Mutations in a minibinder designed against a Companilactobacillus PRD domain-containing protein

An asparagine within reach of both a binder loop and a binder helix marked this site on the target, a PRD domain-containing protein from Companilactobacillus. The rest of the site mixed glutamates with hydrophobic patches. All structures and outcomes here were computed, and experiments might show different effects on binding.

Target sequence: MQNKWDIPEISKIIKESKYPKGTLDILKYTLGEMHKRGIILTELQLTVLTNHLAEMVMRSRDNNPLDPVDEALFNGVSDKSLDLAKNITERIGNLAPSEPLVLSIHFENAIENN

Starting 65-residue binder: MTEEEALELSERLAGKDQEALREAIALRKEDPDLALILIGAYTSSSRRGAERMEREAEEYEDANQ

Modelled complex:
């Protein structure tokens, strides 16, 4: 039996976030989209992603946009990772253009797990 | 990198130092897990989220020494 998000550390992050329901909803959506694309996270990667999604939801709802980033730093990220990150970012809504760039690193690292 | 170096970089990232972000992304080729944790410190807008990522960095370095 596989339980990719129902482990104590993940539940703690969600429960302690400013918007637990919204964070859980987007985590489930994100994991579903990753599953469709064959992208599997390690436990460490899941922990960091969950914290990041909680922060994205908070930035969206609190209107506290992420600062701009140097886009050139992300030139090595695959289209697969960036397109998924854009999908998630758009699902949350009301987020700065830097958000899909930073989020894409999470998916790119996971693709490289082999 | 050493644990001291990782913790110093993590602190700079929590303070939103953009040069530190460049350093964390460059680290991805050598230590992708640590790089991801450090980028998380930069992108955490809440104190709790940032502190969680700093703690993760410390624990990661301890486990990998």
């Amino acid at each position: 039996m596989q339980n990719k998000w129902d482990i104590p550390e993940i539940s703690k992050i969600i429960k302690e976030s400013k918007y637990p329901k919204g964070t859980l909803d987007i985590l489930k959506y994100t994991l579903g989209e990753m599953h469709k694309r064959g992208i599997i996270l390690t436990e460490l990667q899941l922990t960091v992603l969950t914290n990041h999604l909680a922060e994205m939801v908070m930035r969206s709802r609190d209107n506290n946009p992420l600062d701009p980033v140097d886009e050139a730093l992300f030139n090595g990220v695959s289209d697969k990772s960036l397109d998924l990150a854009k999908n998630i970012t758009e699902r949350i809504g009301n987020l700065a253009p830097s958000e899909p760039l930073v989020l894409s690193i999470h998916f790119e690292n996971a693709i490289e797990n082999n | 990198m050493t644990e001291e170096e990782a913790l110093e970089l993590s602190e700079r990232l929590a303070g939103k130092d953009q040069e530190a972000l460049r350093e964390a992304i460059a680290l991805r080729k050598e230590d992708p897990d640590l790089a991801l944790i450090l980028i998380g410190a930069y992108t955490s807008s809440s104190r709790r989220g940032a502190e969680r990522m700093e703690r993760e960095a410390e624990e990661y370095e301890d486990a990998n020494q």

Binder helices 2 and 3 covered hydrophobic target residues such as Leu44, Val48, Leu73 and Ile105. A loop of serines then met target Asn51 and Glu55, and helix 4 faced Asn51, Glu9 and Glu16. Each mutant was made from, and compared with, the reference, meaning the best design so far.

The S46M/R48H mutant was predicted to impair binding. Binder Ser46 had hydrogen-bonded to target Glu55 and rested against Met58, while binder Arg48 had formed a salt bridge with target Glu16. Neither replacement held a steady contact, plausibly because methionine lacks a hydroxyl and histidine is shorter than arginine and mostly uncharged.

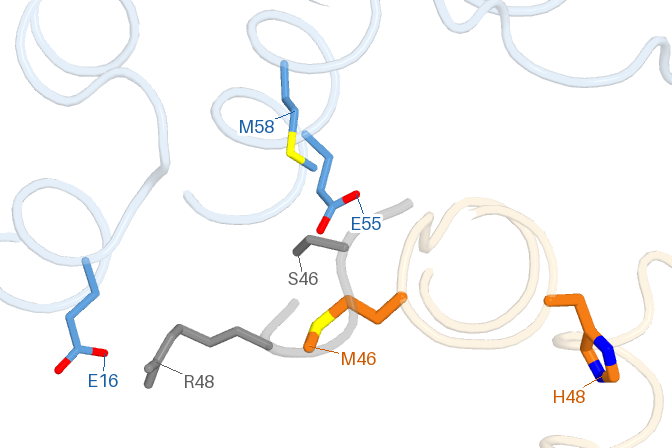
S46M/R48H is shown with old side chains in gray, new ones in orange, and target Glu16, Glu55 and Met58 in blue. In every panel, a dashed line is a polar contact in that particular model; the description keeps to bonds found in a majority of the models.

S44R/E56D was predicted to be harmless but offered no gain, so it was not kept. Binder Arg44 lost the serine's hydrogen bond to target Asn51 and only grazed Glu55. Binder Asp56, whose predecessor had sat near the like charge of target Glu9, touched Val48 and hydrogen-bonded to Asn51. The changes may have offset each other.

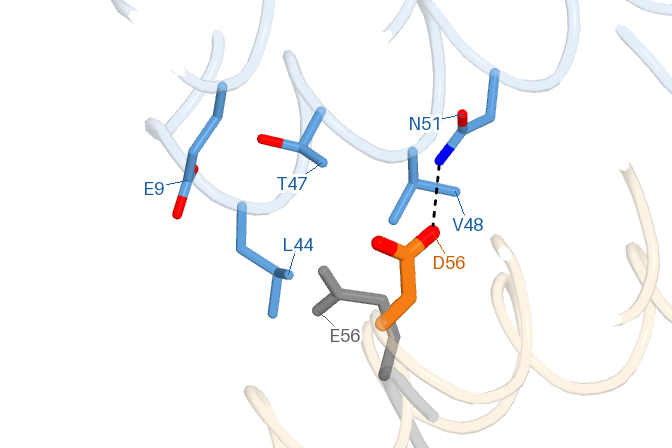
E56D is shown with target Glu9, Leu44, Thr47, Val48 and Asn51.

R28T/E56A underperformed in silico. Binder Arg28 had lain against target Ile105, hydrogen-bonded to Asn109 and paired with Glu112, whereas the short, neutral threonine scarcely reached Asn109. Binder Ala56 made no steady contact, and any relief of repulsion from target Glu9 apparently did not compensate.

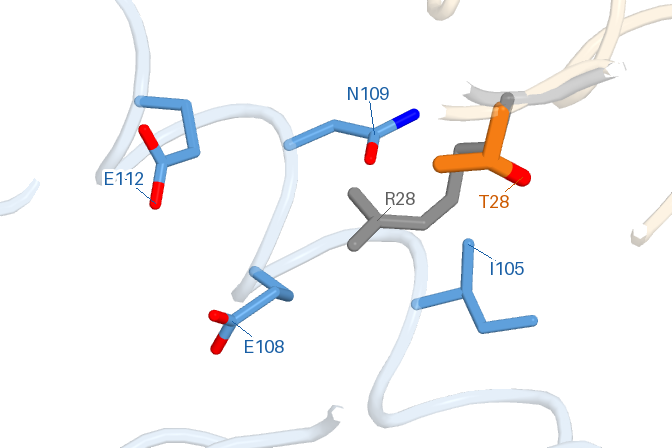
R28T is shown with target Ile105, Glu108, Asn109 and Glu112.

L21E/R28Y was predicted to destabilize the complex severely. No reliable binding pose emerged, so the new contacts could not be read. Placing a charge where binder Leu21 had covered target Val69, and removing the positive partner of target Glu112, were both possible causes.

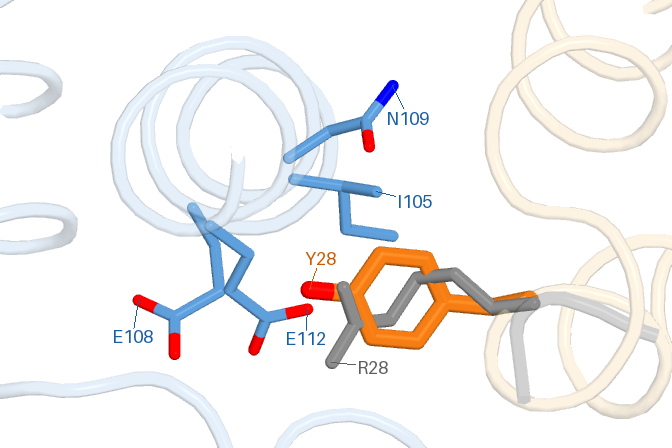
R28Y is shown with target Ile105, Glu108, Asn109 and Glu112.

R22M/S46A left predicted binding about the same and was not kept. Binder Met22 still touched target Leu73 but lost the arginine's salt bridge to Asp70, and binder Ala46 let go of target Glu55 and Met58. The pose shifted, and binder Ser44 gained a hydrogen bond to Glu55. The contacts of Ser46 thus seemed replaceable.

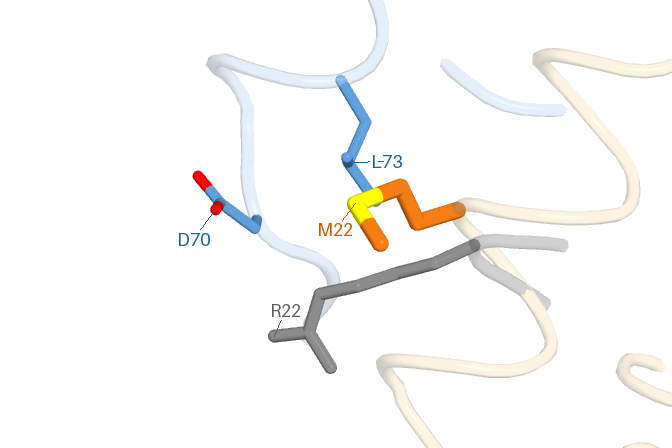
R22M is shown with target Asp70 and Leu73.

E11R/A26E was expected to enhance affinity and became the reference. Neither binder position, in helices 1 and 2 respectively, touched the target steadily before or after mutation, so the contacts did not explain the gain.

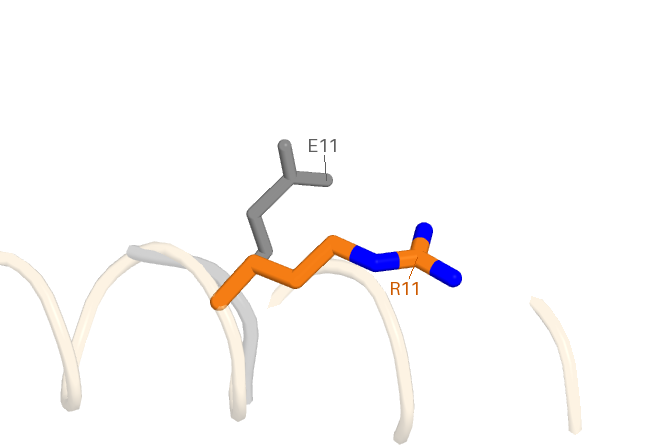
E11R is shown, with no target residue near enough to draw.

On this new background, I37N/R52K was predicted to be very harmful. Binder Ile37 had covered target Leu44, but the polar asparagine only brushed Val48. Binder Arg52 had lain against target Ile13, paired with Glu16 and hydrogen-bonded to Asn51. Lysine kept none of this and the pose shifted, suggesting that charge alone might not replace arginine's reach and hydrogen bonding.

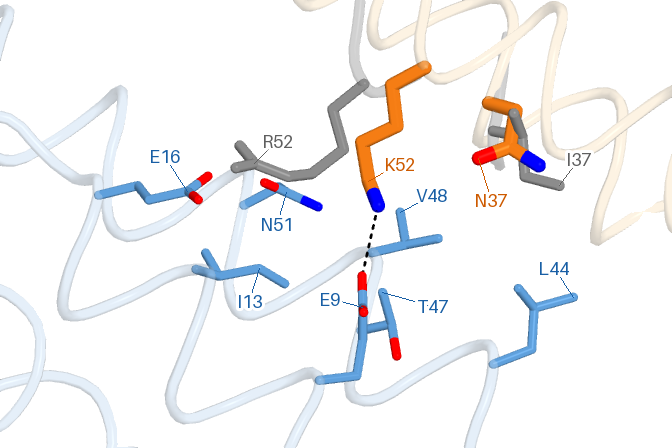
I37N/R52K is shown with target Glu9, Ile13, Glu16, Leu44, Thr47, Val48 and Asn51.

S46N/R52W underperformed badly in silico. Binder Trp52 lay against target Ile13, Thr47 and Asn51 without the arginine's salt bridge or hydrogen bond, and binder Asn46 lost the serine's bonds to target Glu55. Aromatic bulk appeared a poor substitute for these polar interactions.

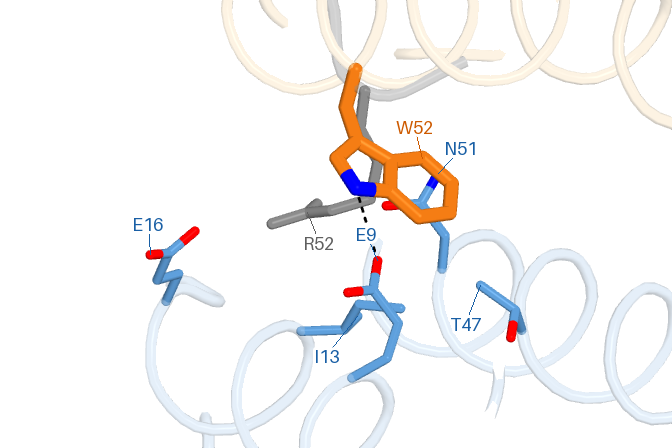
R52W is shown with target Glu9, Ile13, Glu16, Thr47 and Asn51.

L36V/E56I was predicted to be harmless, and the reference stayed unchanged. The smaller binder Val36 retained target Val48 and His106 but lost Gln45 and Ile105. Binder Ile56 met target Trp5, and binder Arg55 gained a salt bridge to target Glu9. A gain on helix 4 may have balanced a loss on helix 3.

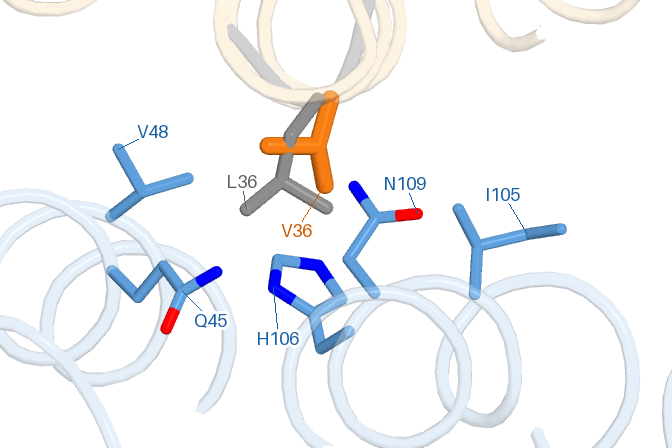
L36V is shown with target Gln45, Val48, Ile105, His106 and Asn109.

R22M/R52Q was expected to reduce affinity sharply. Binder Met22 preserved the contact with target Leu73, whereas binder Gln52 lost target Ile13 and Glu16 and hardly reached Asn51. Because R22M had been tolerated in an earlier pairing, losing Arg52 was the likelier cause.

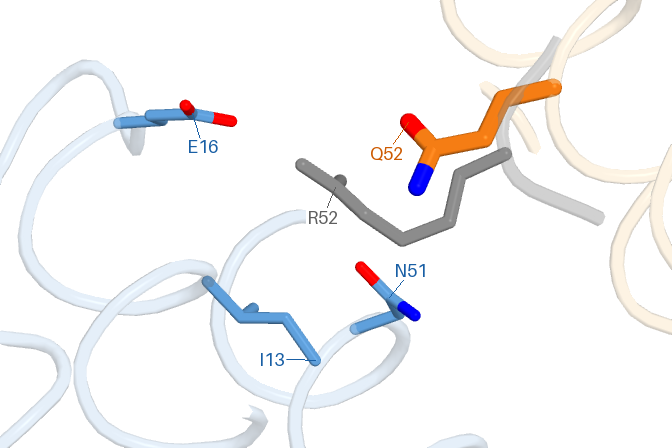
R52Q is shown with target Ile13, Glu16 and Asn51.

S45Y/M53L was predicted to impair binding greatly. In the binder loop, Tyr45 traded the serine's hydrogen bond to target Arg59 for one to Asp62 and spread over Glu55, Met58 and Asn64. The branched binder Leu53 lost methionine's contact with target Val48 and only grazed Asn51. Either mutation could have been responsible, despite tyrosine's wider footprint.

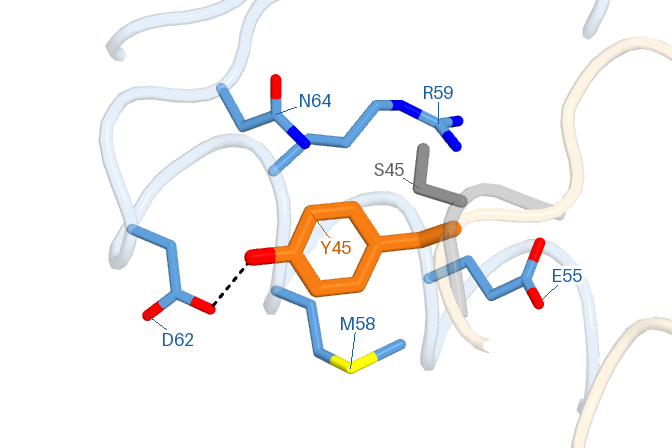
S45Y is shown with target Glu55, Met58, Arg59, Asp62 and Asn64.

R28T/R52N was predicted to destabilize the complex. Binder Thr28 only skimmed target Ile105 and Asn109, while binder Asn52 kept a hydrogen bond to target Asn51 but lost Ile13. The salt bridges to target Glu112 and Glu16 disappeared, which probably contributed.

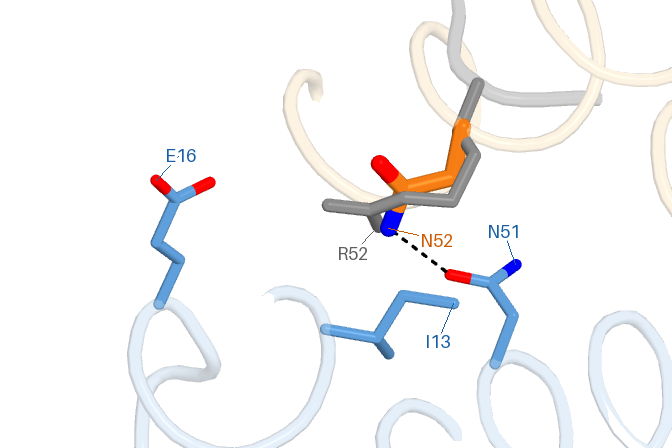
R52N is shown with target Ile13, Glu16 and Asn51.

In silico, R28K/R52T underperformed the reference. Binder Lys28 reproduced the arginine's contacts with target Ile105, Asn109 and Glu112. Binder Thr52 touched target Ile13 and Asn51 but formed neither the hydrogen bond to Asn51 nor the salt bridge to Glu16, making position 52 the more probable source of the loss.

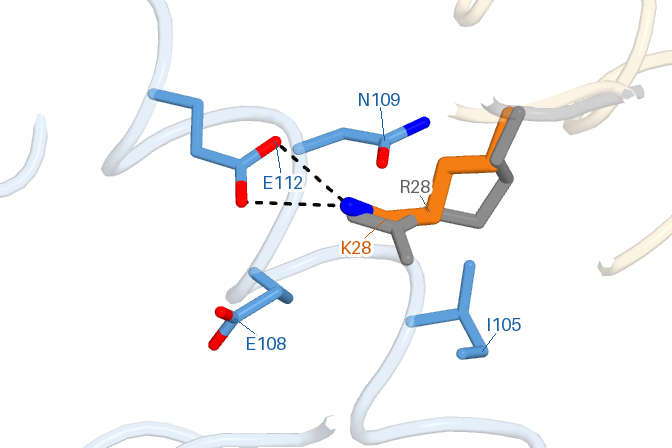
R28K is shown with target Ile105, Glu108, Asn109 and Glu112.

For I37M/S44M, affinity was expected to be much reduced. Binder Met37 left target Leu44 and just brushed Val48, and binder Met44 touched target Glu55 without the serine's hydrogen bond to Asn51. The flexible methionines may have fitted less well than a branched isoleucine and a small hydroxyl, although S44R/E56D had tolerated similar contact losses.

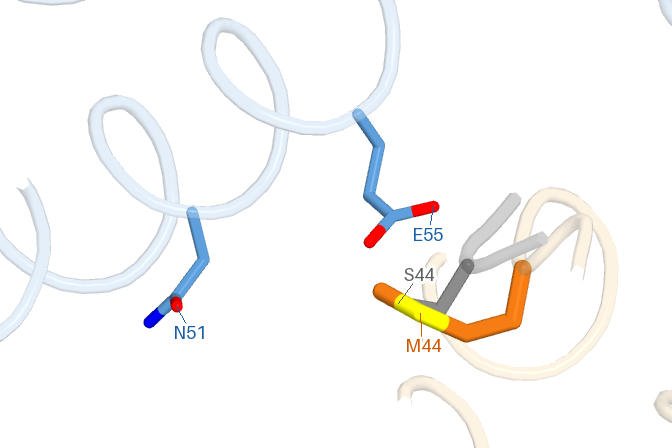
S44M is shown with target Asn51 and Glu55.

Q18Y/R28F was predicted to be strongly harmful. Binder Tyr18, replacing a glutamine that hardly met the target, reached target Val69 and the backbone of Asp70, while binder Leu21 lost its hold on Val69. Binder Phe28 lay against target Ile105, Glu108 and Asn109 but could neither hydrogen-bond to Asn109 nor pair with Glu112, a likely cost.

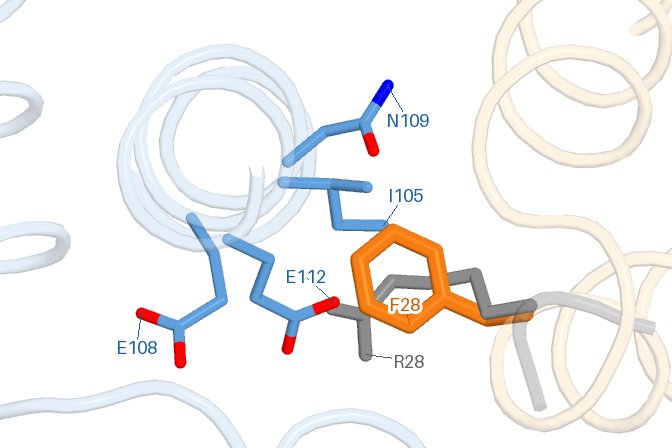
R28F is shown with target Ile105, Glu108, Asn109 and Glu112.

L36Y/E56R was predicted to destabilize the complex markedly. Binder Arg56 turned the repulsion from target Glu9 into a salt bridge, and binder Tyr36 hydrogen-bonded to the backbone of target His106. However, both Tyr36 and binder Arg28 were out of contact with target Ile105, suggesting that the ring was too large for the leucine's place.

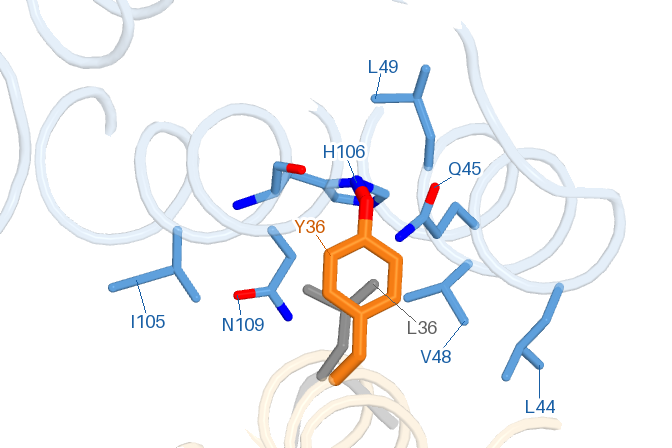
L36Y is shown with target Leu44, Gln45, Val48, Leu49, Ile105, His106 and Asn109.

R28H/L36V underperformed by a wide margin in silico. Binder His28 touched target Glu108 and Asn109 but lacked the arginine's hydrogen bond and salt bridge. Binder Val36 retained target Val48, Ile105 and His106 and had been tolerated alongside E56I, so R28H seemed the costlier mutation.

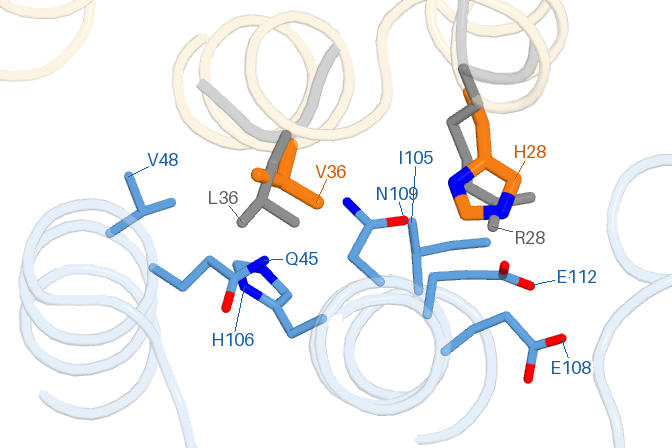
R28H/L36V is shown with target Gln45, Val48, Ile105, His106, Glu108, Asn109 and Glu112.

E56V/E58R was predicted to improve binding and became the reference. Binder Val56 removed the negative charge beside target Glu9 and rested against Trp5, while binder Arg55 paired with Glu9. Elsewhere, binder Ile39 and Tyr42 gained contacts with target Ile105 and Val69, respectively. Binder position 58 made no steady contact before or after, though a positive charge may have suited the acidic surface. E56I had made similar helix 4 contacts without a net gain, so neither mutation could be credited alone.

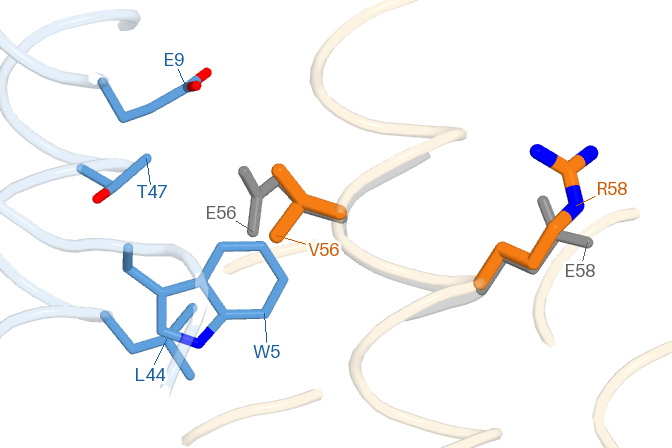
E56V/E58R is shown with target Trp5, Glu9, Leu44 and Thr47.

The best design overall carried E11R/A26E/E56V/E58R. It far outperformed the starting binder in silico, and its interface was predicted with confidence.

Final sequence: MTEEEALELSRRLAGKDQEALREAIELRKEDPDLALILIGAYTSSSRRGAERMERVAREYEDANQ

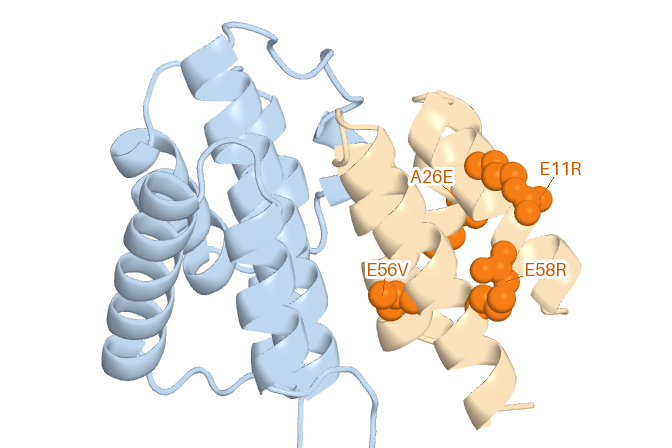
The whole final complex is shown with the target in pale blue, the binder in pale orange, and side chains that differ from the start as orange spheres.

Taken together, the predictions favored a binder with a hydrophobic core to its interface, flanked by long, positive side chains, although paired mutations left each position's role an inference. Binder Arg52 linked target Ile13, Glu16 and Asn51, and finally Glu9 too, and every mutant lacking it underperformed. The same held for binder Arg28 at target Asn109 and Glu112, where only lysine reproduced the contacts. Aliphatic side chains suited the hydrophobic patches, with binder Leu21 and Ile25 over target Val69, Leu73 and Phe74, binder Leu36 between target Val48 and Ile105, binder Ile37 on target Leu44, and binder Met53 on target Val48. Small polar residues at binder positions 44 to 46 matched target Asn51, Glu55 and Arg59, with some room for substitution.

The predictions also favored a small hydrophobic residue at binder position 56, beside target Trp5 and Glu9, together with the noncontacting binder Arg11, Glu26 and Arg58. They argued against shortening or neutralizing the binder's arginines at 28 and 52, placing polar residues at 21 or 37, and introducing aromatic rings at 28, 36, 45 or 52, even where those rings made new contacts.